Target, a YCII-related domain protein from Bacillota: MPVQKAPKKHYLLKSQGPRRRDITKEERSIMDAHVAYWTEKMDAGIVLAFGPVHDPSGAYGVAIVEVDDENQVQALIADDPAVKVSLLRTESYPMLAVLPKK

Starting binder, the heavy-chain and light-chain variable domains of an antibody: VH: EVQLEQSGAELMKPGASVKISCKATGYTSTIYHIEWIKQRPGHSLEWIGEIRVQIGFAYYNEKVKGKVTFTADASSNTAYMQLSSLTSEDSAVYYCAREHNEIWYWGQGTTLTVSS VL: DIELTQSPATLSVTPGDSVSLSCRASQSVKNYLHWYQQKSHESPRLLIKYANQLVSGIPSRFSGSGSGTDFTLSINSVETEDFGVYFCQQDYKLPMTFGGGTKLDIK

Backbone model:
Amino acid sequence: MPVQKAPKKHYLLKSQGPRRRDITKEERSIMDAHVAYWTEKMDAGIVLAFGPVHDPSGAYGVAIVEVDDENQVQALIADDPAVKVSLLRTESYPMLAVLPKK
Amino acid sequence: EVQLEQSGAELMKPGASVKISCKATGYTSTIYHIEWIKQRPGHSLEWIGEIRVQIGFAYYNEKVKGKVTFTADASSNTAYMQLSSLTSEDSAVYYCAREHNEIWYWGQGTTLTVSS
Amino acid sequence: DIELTQSPATLSVTPGDSVSLSCRASQSVKNYLHWYQQKSHESPRLLIKYANQLVSGIPSRFSGSGSGTDFTLSINSVETEDFGVYFCQQDYKLPMTFGGGTKLDIK
Repeated sequence: MPVQKAPKKHYLLKSQGPRRRDITKEERSIMDAHVAYWTEKMDAGIVLAFGPVHDPSGAYGVAIVEVDDENQVQALIADDPAVKVSLLRTESYPMLAVLPKK
Repeated sequence: EVQLEQSGAELMKPGASVKISCKATGYTSTIYHIEWIKQRPGHSLEWIGEIRVQIGFAYYNEKVKGKVTFTADASSNTAYMQLSSLTSEDSAVYYCAREHNEIWYWGQGTTLTVSS
Repeated sequence: DIELTQSPATLSVTPGDSVSLSCRASQSVKNYLHWYQQKSHESPRLLIKYANQLVSGIPSRFSGSGSGTDFTLSINSVETEDFGVYFCQQDYKLPMTFGGGTKLDIK
């Protein structure tokens, strides 16, 4: 039998960090690793878009990911360098539809 | 070796806006910060803020809230600082700087003179 | 903000003298403290990184010591090329901050 491909699923990830202005050198380094991590996932085709959101009540990051299932999403979140050290808290939301640009 | 080349000196009138550039050449990584520093004659060096050039994310010193805007062009490895509503207190030398492999590299400076 | 206080503000010496310049932080910066030399109309030149690490190409008469809040830049046997202004910088926490500088003058 040919390998069956399940439809890909999409999730919106929202990442929030501390609202302090006095972030340390170590925290800034972790944030750089965080950006590199998601850039690598984008290069691998897992991330469709990511970036920071300017919100007057507090900046946060978003990513749109294409994965096989929710377990894959949780693994992506857990492997994020900033999540491992609790610098960021990342929530995932299943997306009901994604309308890709043609 | 990292090199930072800044745009030339500017002579501006009060109330105007100016945009200063900082081009990074030599060794570049995928993610790096450009820091902006102000030096007025007779004053301490003052950190204005930083921008991650590849994604355009910036941190600002609270003291420059509403005065300064950072932008970047990742394809040319160039960071920009725009100063608005210029006053004589904005007259200074402005430096860009970058840390790479524990070494701080500085641009040559851009002198801004604001006079009537 | 972490305030860096440098002393003395001016130090007048004769070439061949040995000097020490002080930088005191208002709170710990661990070893994230760097020393620069700046001559008139030039950008800062990094001398010492991370409190005590001499940068490649800088003469060995320069040395740094300290950690936490109290830091010292030492110049053993000052040469005429060493006259200028010396700054400390911390990059431990944002905002990055600089000391007010110590001017090293010929006596």

The site is mostly helical, running from target Arg20 to Thr39, with loop residues Ile23 and Thr24 and strand residues Phe50 and Pro52. It is highly charged around Lys25, Glu26 and Arg28, and more hydrophobic near Val35.

Numbering is sequential along each chain, and binder residues carry a chain label. Each design is compared with the best so far, the reference, initially the starting binder. All structures and outcomes are computed, not measured, and may be mistaken.

## Design 1

Problem: Tell me whether light-chain Tyr50 to Asn, Tyr92 to His and Leu94 to Asp affect binding.

Solution: They seem to: predicted binding weakens. In light-chain CDR3, His92 preserves the old contacts and Asp94 forms a salt bridge with target Arg28. However, light-chain Asn50 loses a faint touch on target Lys25, and heavy-chain Glu99 loses its salt bridge to that lysine, perhaps outweighing the gain.

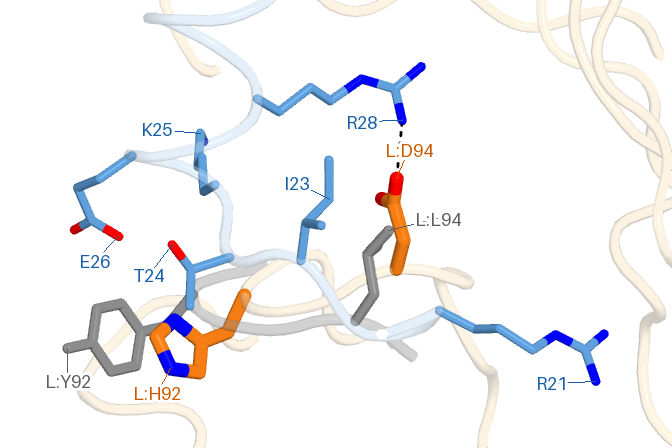
Light-chain Leu94 to Asp and Tyr92 to His near target Lys25 and Arg28, with old side chains gray, new ones orange and target residues blue. Only one of the repeated predictions is pictured each time, with dashes for its possible hydrogen bonds; the text goes by what most predictions agree on, which may be fewer bonds.

## Design 2

Problem: Would you expect light-chain Met96 to Leu to loosen the binder's hold?

Solution: No, the modelled hold tightens, and this becomes the reference. The CDR3 methionine only grazes target Arg28, and leucine makes no lasting contact, so the benefit is probably indirect. Arg28 trades salt bridges with heavy-chain Glu35 and Glu50 for hydrogen bonds to the backbone of light-chain Asp91 and Tyr92.

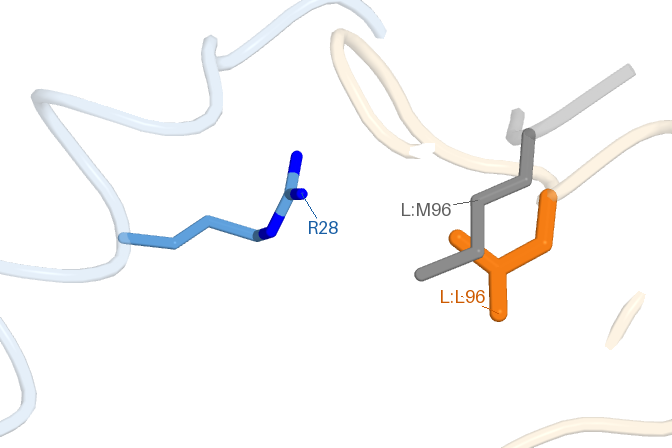
Light-chain Met96 to Leu beside target Arg28.

## Design 3

Problem: If the reference acquires heavy-chain Gln54 to Phe, which way does binding move?

Solution: Downward, by prediction. The CDR2 glutamine has no stable contact, whereas phenylalanine rests against target Val35 and Phe50, a sensible hydrophobic match. The binder also shifts position, but the contacts do not explain the decline.

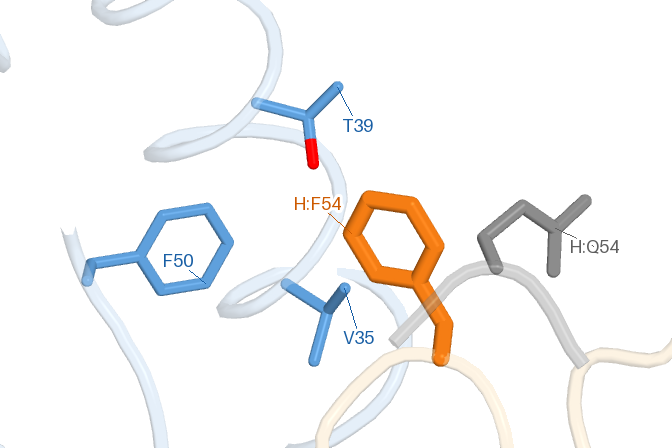
Heavy-chain Gln54 to Phe near target Val35, Thr39 and Phe50.

## Design 4

Problem: Claim: heavy-chain Arg52 to Asn with light-chain Tyr92 to Asp makes a better binder. Agree or disagree?

Solution: Disagree; it is predicted to bind worse. Heavy-chain Asn52, in CDR2, gives up arginine's salt bridge with target Asp32 and its packing on Val35. Light-chain Asp92 leaves target Thr24 and brings negative charge near Glu26. Either edit could be responsible.

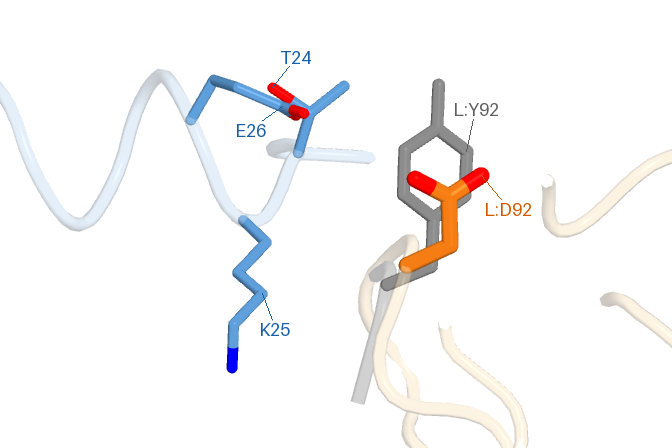
Light-chain Tyr92 to Asp near target Thr24, Lys25 and Glu26.

## Design 5

Problem: Do light-chain Lys30 to Asn and Tyr32 to Asp improve binding, or are they a liability?

Solution: They are a large predicted liability, leaving no reliable binding arrangement. In the reference, both CDR1 residues hold target Glu26, lysine by a salt bridge and tyrosine by a hydrogen bond and packing. Removing a positive charge and adding a negative one plausibly repels that glutamate.

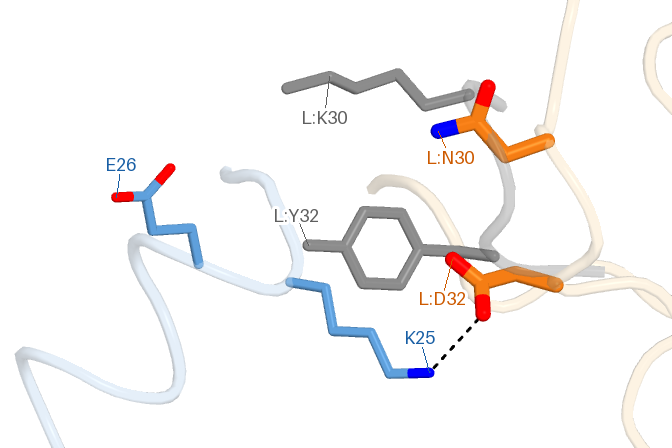
Light-chain Lys30 to Asn and Tyr32 to Asp near target Lys25 and Glu26.

## Design 6

Problem: Tell me whether heavy-chain Asn101 to Asp and light-chain Lys93 to Arg affect binding.

Solution: Apparently so: computed binding weakens. Heavy-chain position 101, in CDR3, has no persistent contact either way. Light-chain Arg93 retains the salt bridge with target Asp22 but approaches the positive Arg20, which may be costly in this arrangement.

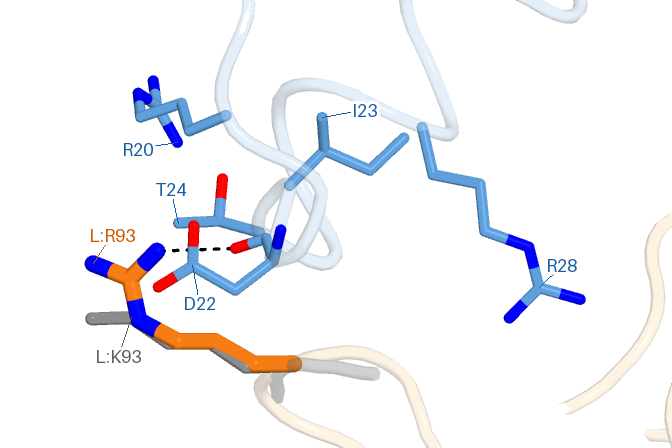
Light-chain Lys93 to Arg near target Arg20, Asp22 and Thr24.

## Design 7

Problem: Would you expect heavy-chain Ile31 to Thr, with light-chain Tyr92 to Glu and Pro95 to Ala, to loosen the hold?

Solution: Yes, the predicted hold loosens. Heavy-chain Thr31, in CDR1, loses isoleucine's contact with target Ala36. Light-chain Glu92 loses target Thr24 and Arg28, while Ala95 changes little. Light-chain Lys30 and Tyr32 also release target Glu26, a possible cause.

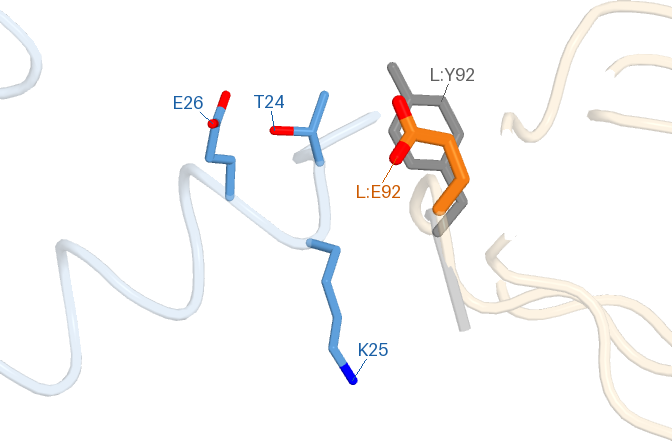
Light-chain Tyr92 to Glu near target Thr24, Lys25 and Glu26.

## Design 8

Problem: Suppose the reference gains light-chain Lys30 to Arg, Tyr32 to Arg and Leu94 to Phe. Where does binding go?

Solution: Sharply downward, by prediction, with no trustworthy placement of the binder. Arginines might seem suited to target Glu26, but they displace its established partners, while phenylalanine enlarges the side chain against Arg28. Shape may matter as much as charge.

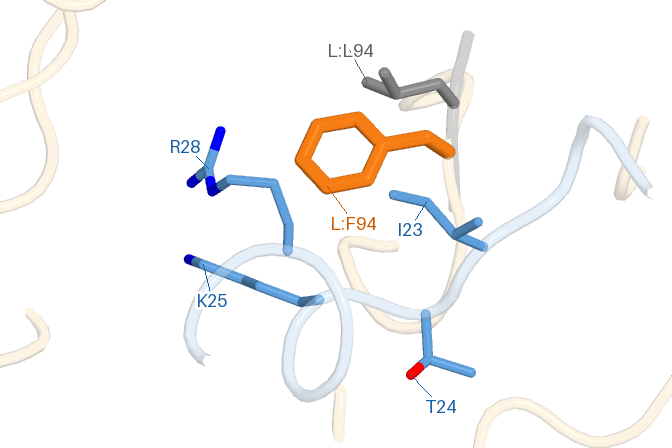
Light-chain Leu94 to Phe near target Ile23 and Arg28.

## Design 9

Problem: Claim: heavy-chain Glu99 to Thr, with light-chain Tyr92 to Arg and Leu94 to Tyr, beats the reference. Agree or disagree?

Solution: Disagree; modelled binding is far worse. Light-chain Arg92 pairs with target Glu26, and light-chain Tyr94 adds contact with target Ile23. But neutral heavy-chain Thr99, in CDR3, cannot keep the salt bridge with target Lys25, a plausible contributor.

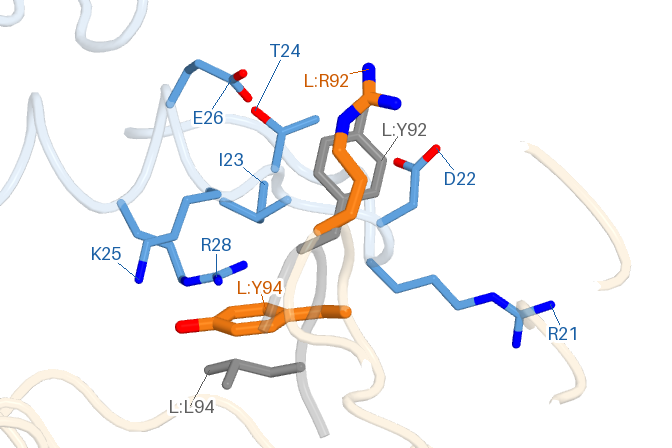
Light-chain Tyr92 to Arg and Leu94 to Tyr near target Ile23, Glu26 and Arg28.

## Design 10

Problem: Do heavy-chain Arg52 to Ile, light-chain Lys93 to Tyr and light-chain Pro95 to Asp help, or are they a liability?

Solution: They improve predicted binding, and all enter the reference. The binder shifts, and light-chain Asp95 forms a salt bridge with target Arg20, where proline merely brushed Arg21. Heavy-chain Ile52 gives up the bridge to target Asp32, and light-chain Tyr93 the one to Asp22, so those pairings appear dispensable. No edit can be credited alone.

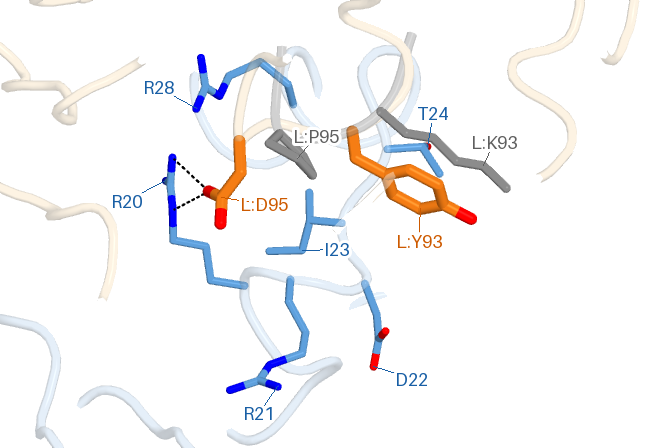
Light-chain Lys93 to Tyr and Pro95 to Asp near target Arg20, Asp22 and Thr24.

## Design 11

Problem: Tell me whether light-chain Tyr92 to Asp and Tyr93 to Arg affect binding.

Solution: They seem to: predicted binding improves, and both join the reference. Light-chain Asp92 sits near the like-charged target Glu26, but its backbone and that of light-chain Asp91 regain hydrogen bonds to target Arg28. Light-chain Arg93 keeps contact with target Thr24, and light-chain Asp1 pairs with target Arg21. Both new residues featured in earlier losing designs, so context evidently matters.

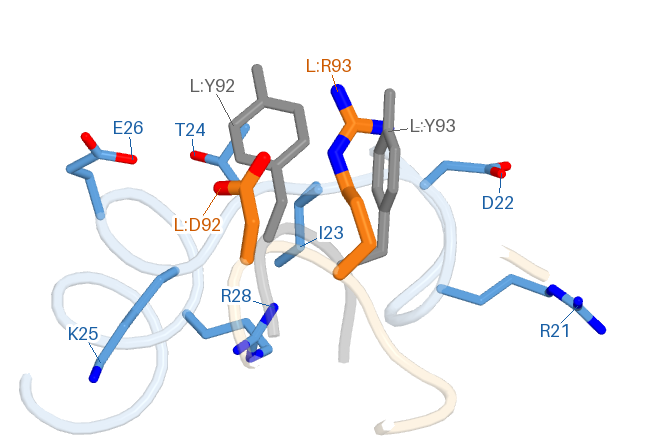
Light-chain Tyr92 to Asp and Tyr93 to Arg near target Thr24, Glu26 and Arg28.

## Design 12

Problem: Would you expect light-chain Leu94 to Thr to loosen the hold?

Solution: Yes, it loosens in the model. Leucine lies against target Arg20 and Arg28. Threonine hydrogen-bonds to the Arg20 backbone but leaves Arg28, which swaps light-chain Asp91 for heavy-chain partners. Leucine's size and shape probably suit the arginines' hydrocarbon stems better.

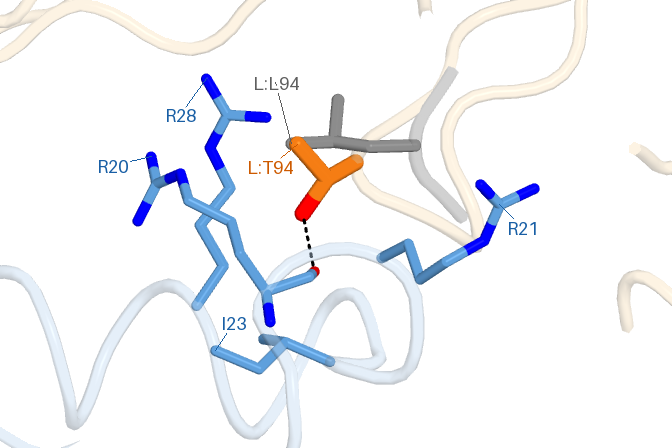
Light-chain Leu94 to Thr near target Arg20 and Arg28.

## Design 13

Problem: Imagine adding heavy-chain Ile31 to Lys, Gly56 to Leu and Trp104 to Tyr. Which way does binding move?

Solution: Downward, according to the prediction. Heavy-chain Ile31 nestles against target Asp32, Val35 and Ala36, whereas lysine finds no stable partner. The other edited positions make no lasting contact before or after, so lost hydrophobic packing is a reasonable suspect.

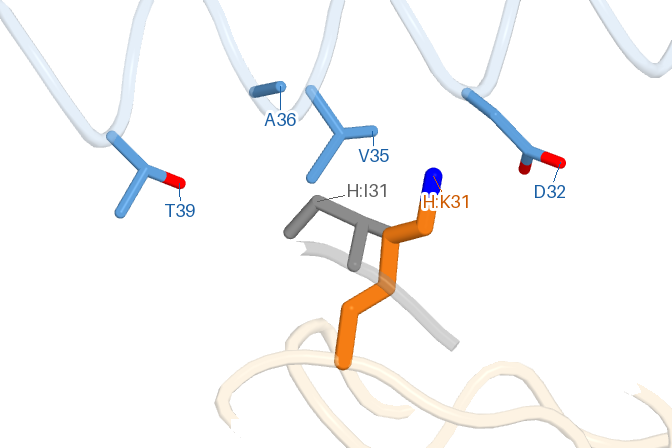
Heavy-chain Ile31 to Lys near target Asp32, Val35 and Ala36.

## Design 14

Problem: Claim: heavy-chain Glu99 to Ala, with light-chain Tyr32 to Lys and Asp92 to Gln, binds better. Agree or disagree?

Solution: Disagree; it is expected to bind far worse. The binder shifts, and light-chain Lys32 pairs with target Glu26 while light-chain Lys30 lets go. Target Lys25 loses its salt bridge with heavy-chain position 99, the tyrosine's packing and its backbone bond to light-chain position 92. Stripping that lysine of partners probably hurts.

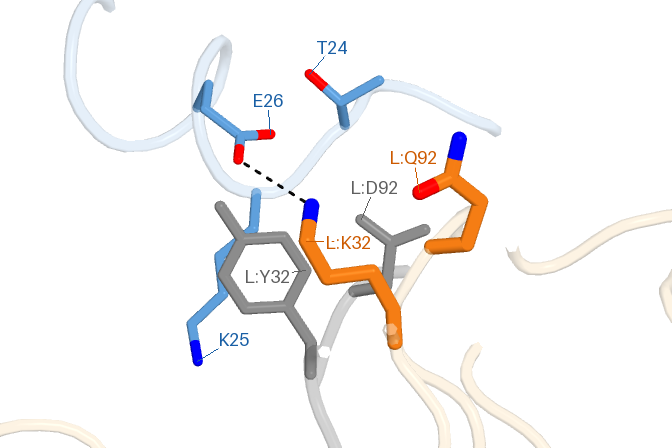
Light-chain Tyr32 to Lys and Asp92 to Gln near target Lys25 and Glu26.

## Design 15

Problem: Are heavy-chain Glu50 to Ile and Glu99 to Arg an improvement or a liability?

Solution: They are a severe predicted liability, and no dependable complex emerges. In the reference these glutamates pair with target Arg20 and Lys25, respectively. Isoleucine cannot form a salt bridge, and arginine would likely repel the lysine.

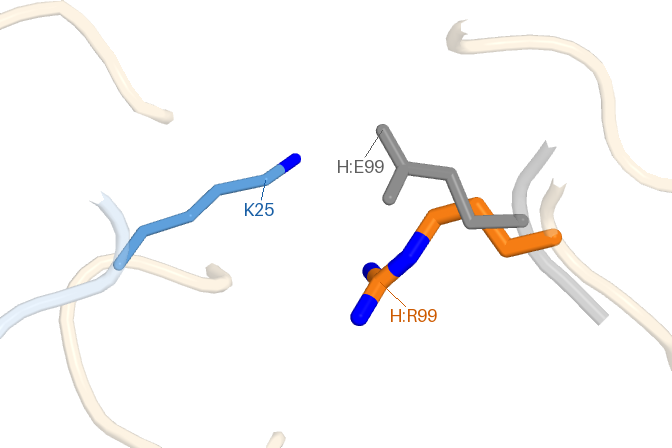
Heavy-chain Glu99 to Arg near target Lys25, with the variant superimposed on the reference's pose.

## Design 16

Problem: Tell me whether heavy-chain Tyr59 to Asn affects binding.

Solution: It seems to: modelled binding weakens. The CDR2 tyrosine lies against target Arg20, and the smaller asparagine loses that contact. Heavy-chain Glu50 switches from target Arg20 to Arg28, and heavy-chain Glu99 releases target Lys25. The ring may help keep this network in place.

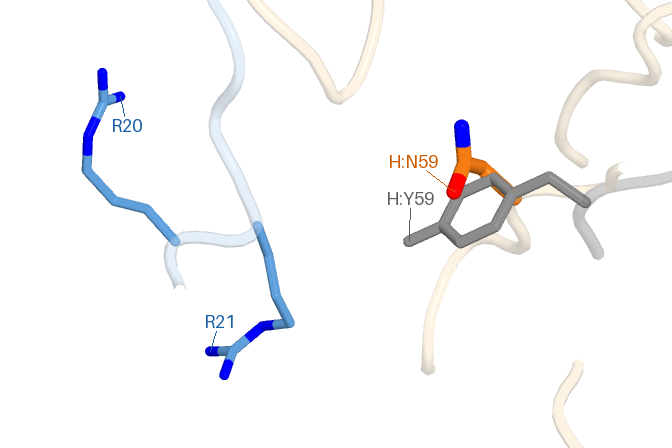
Heavy-chain Tyr59 to Asn near target Arg20 and Arg21.

## Design 17

Problem: Would you expect heavy-chain Ile52 to Asn and Glu102 to Asp to loosen the hold?

Solution: Yes, the predicted hold loosens greatly. Neither original residue has a lasting contact, and heavy-chain Asn52 only skims target Asp32. Yet the binder shifts, parting heavy-chain Glu50 and Tyr59 from target Arg20, and heavy-chain Glu99 from target Lys25. The damage appears indirect.

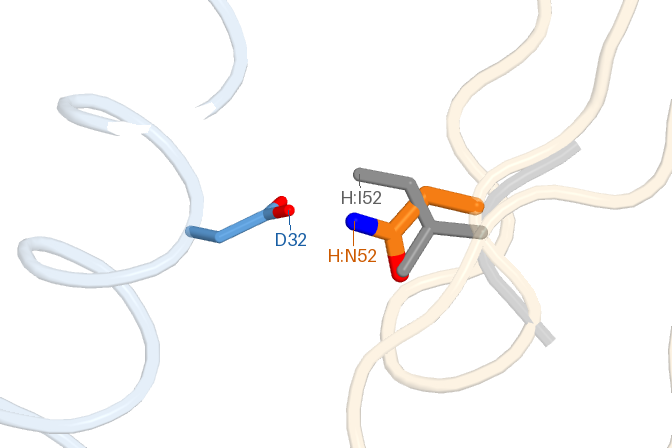
Heavy-chain Ile52 to Asn near target Asp32, with the old binder superimposed on the new pose.

## What the target wants

The best overall is design 11: VH: EVQLEQSGAELMKPGASVKISCKATGYTSTIYHIEWIKQRPGHSLEWIGEIIVQIGFAYYNEKVKGKVTFTADASSNTAYMQLSSLTSEDSAVYYCAREHNEIWYWGQGTTLTVSS VL: DIELTQSPATLSVTPGDSVSLSCRASQSVKNYLHWYQQKSHESPRLLIKYANQLVSGIPSRFSGSGSGTDFTLSINSVETEDFGVYFCQQDDRLDLTFGGGTKLDIK

It carries heavy-chain Ile52 and light-chain Asp92, Arg93, Asp95 and Leu96. It is predicted to bind far better than the start, with moderate confidence in the interface.

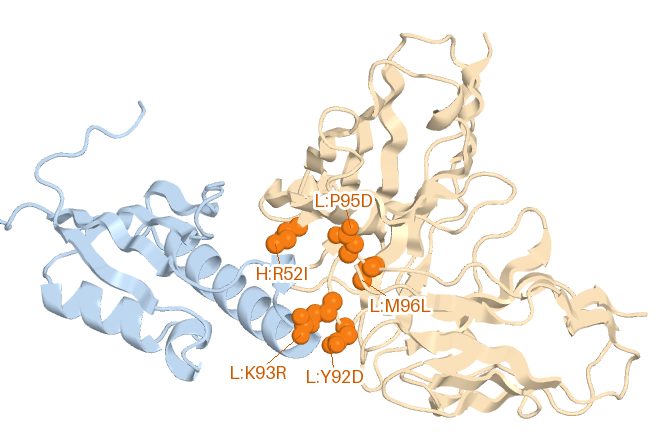
The whole final complex, with the target pale blue, the binder pale orange and side chains that differ from the start as orange spheres.

The predictions favor acidic partners for target Lys25, at heavy-chain Glu99 and light-chain Asp91, and light-chain Lys30 and Tyr32 for target Glu26. Every design replacing heavy-chain Glu99 or light-chain Tyr32 fares far worse, though always alongside other edits.

For target Arg20, they favor an acid at heavy-chain position 50 and an aromatic ring at 59. Light-chain Leu94 packs against target Arg20 and Arg28, while the neighboring CDR3 backbone hydrogen-bonds to target Lys25 and Arg28. Hydrophobic heavy-chain Ile31, Ile55 and Phe57 cover the target's Val35, Ala36 and Pro52.

The predictions discourage polar replacements for heavy-chain Ile31 or light-chain Leu94, shrinking heavy-chain Tyr59, and buying a new salt bridge at the expense of the network around target Lys25 and Glu26.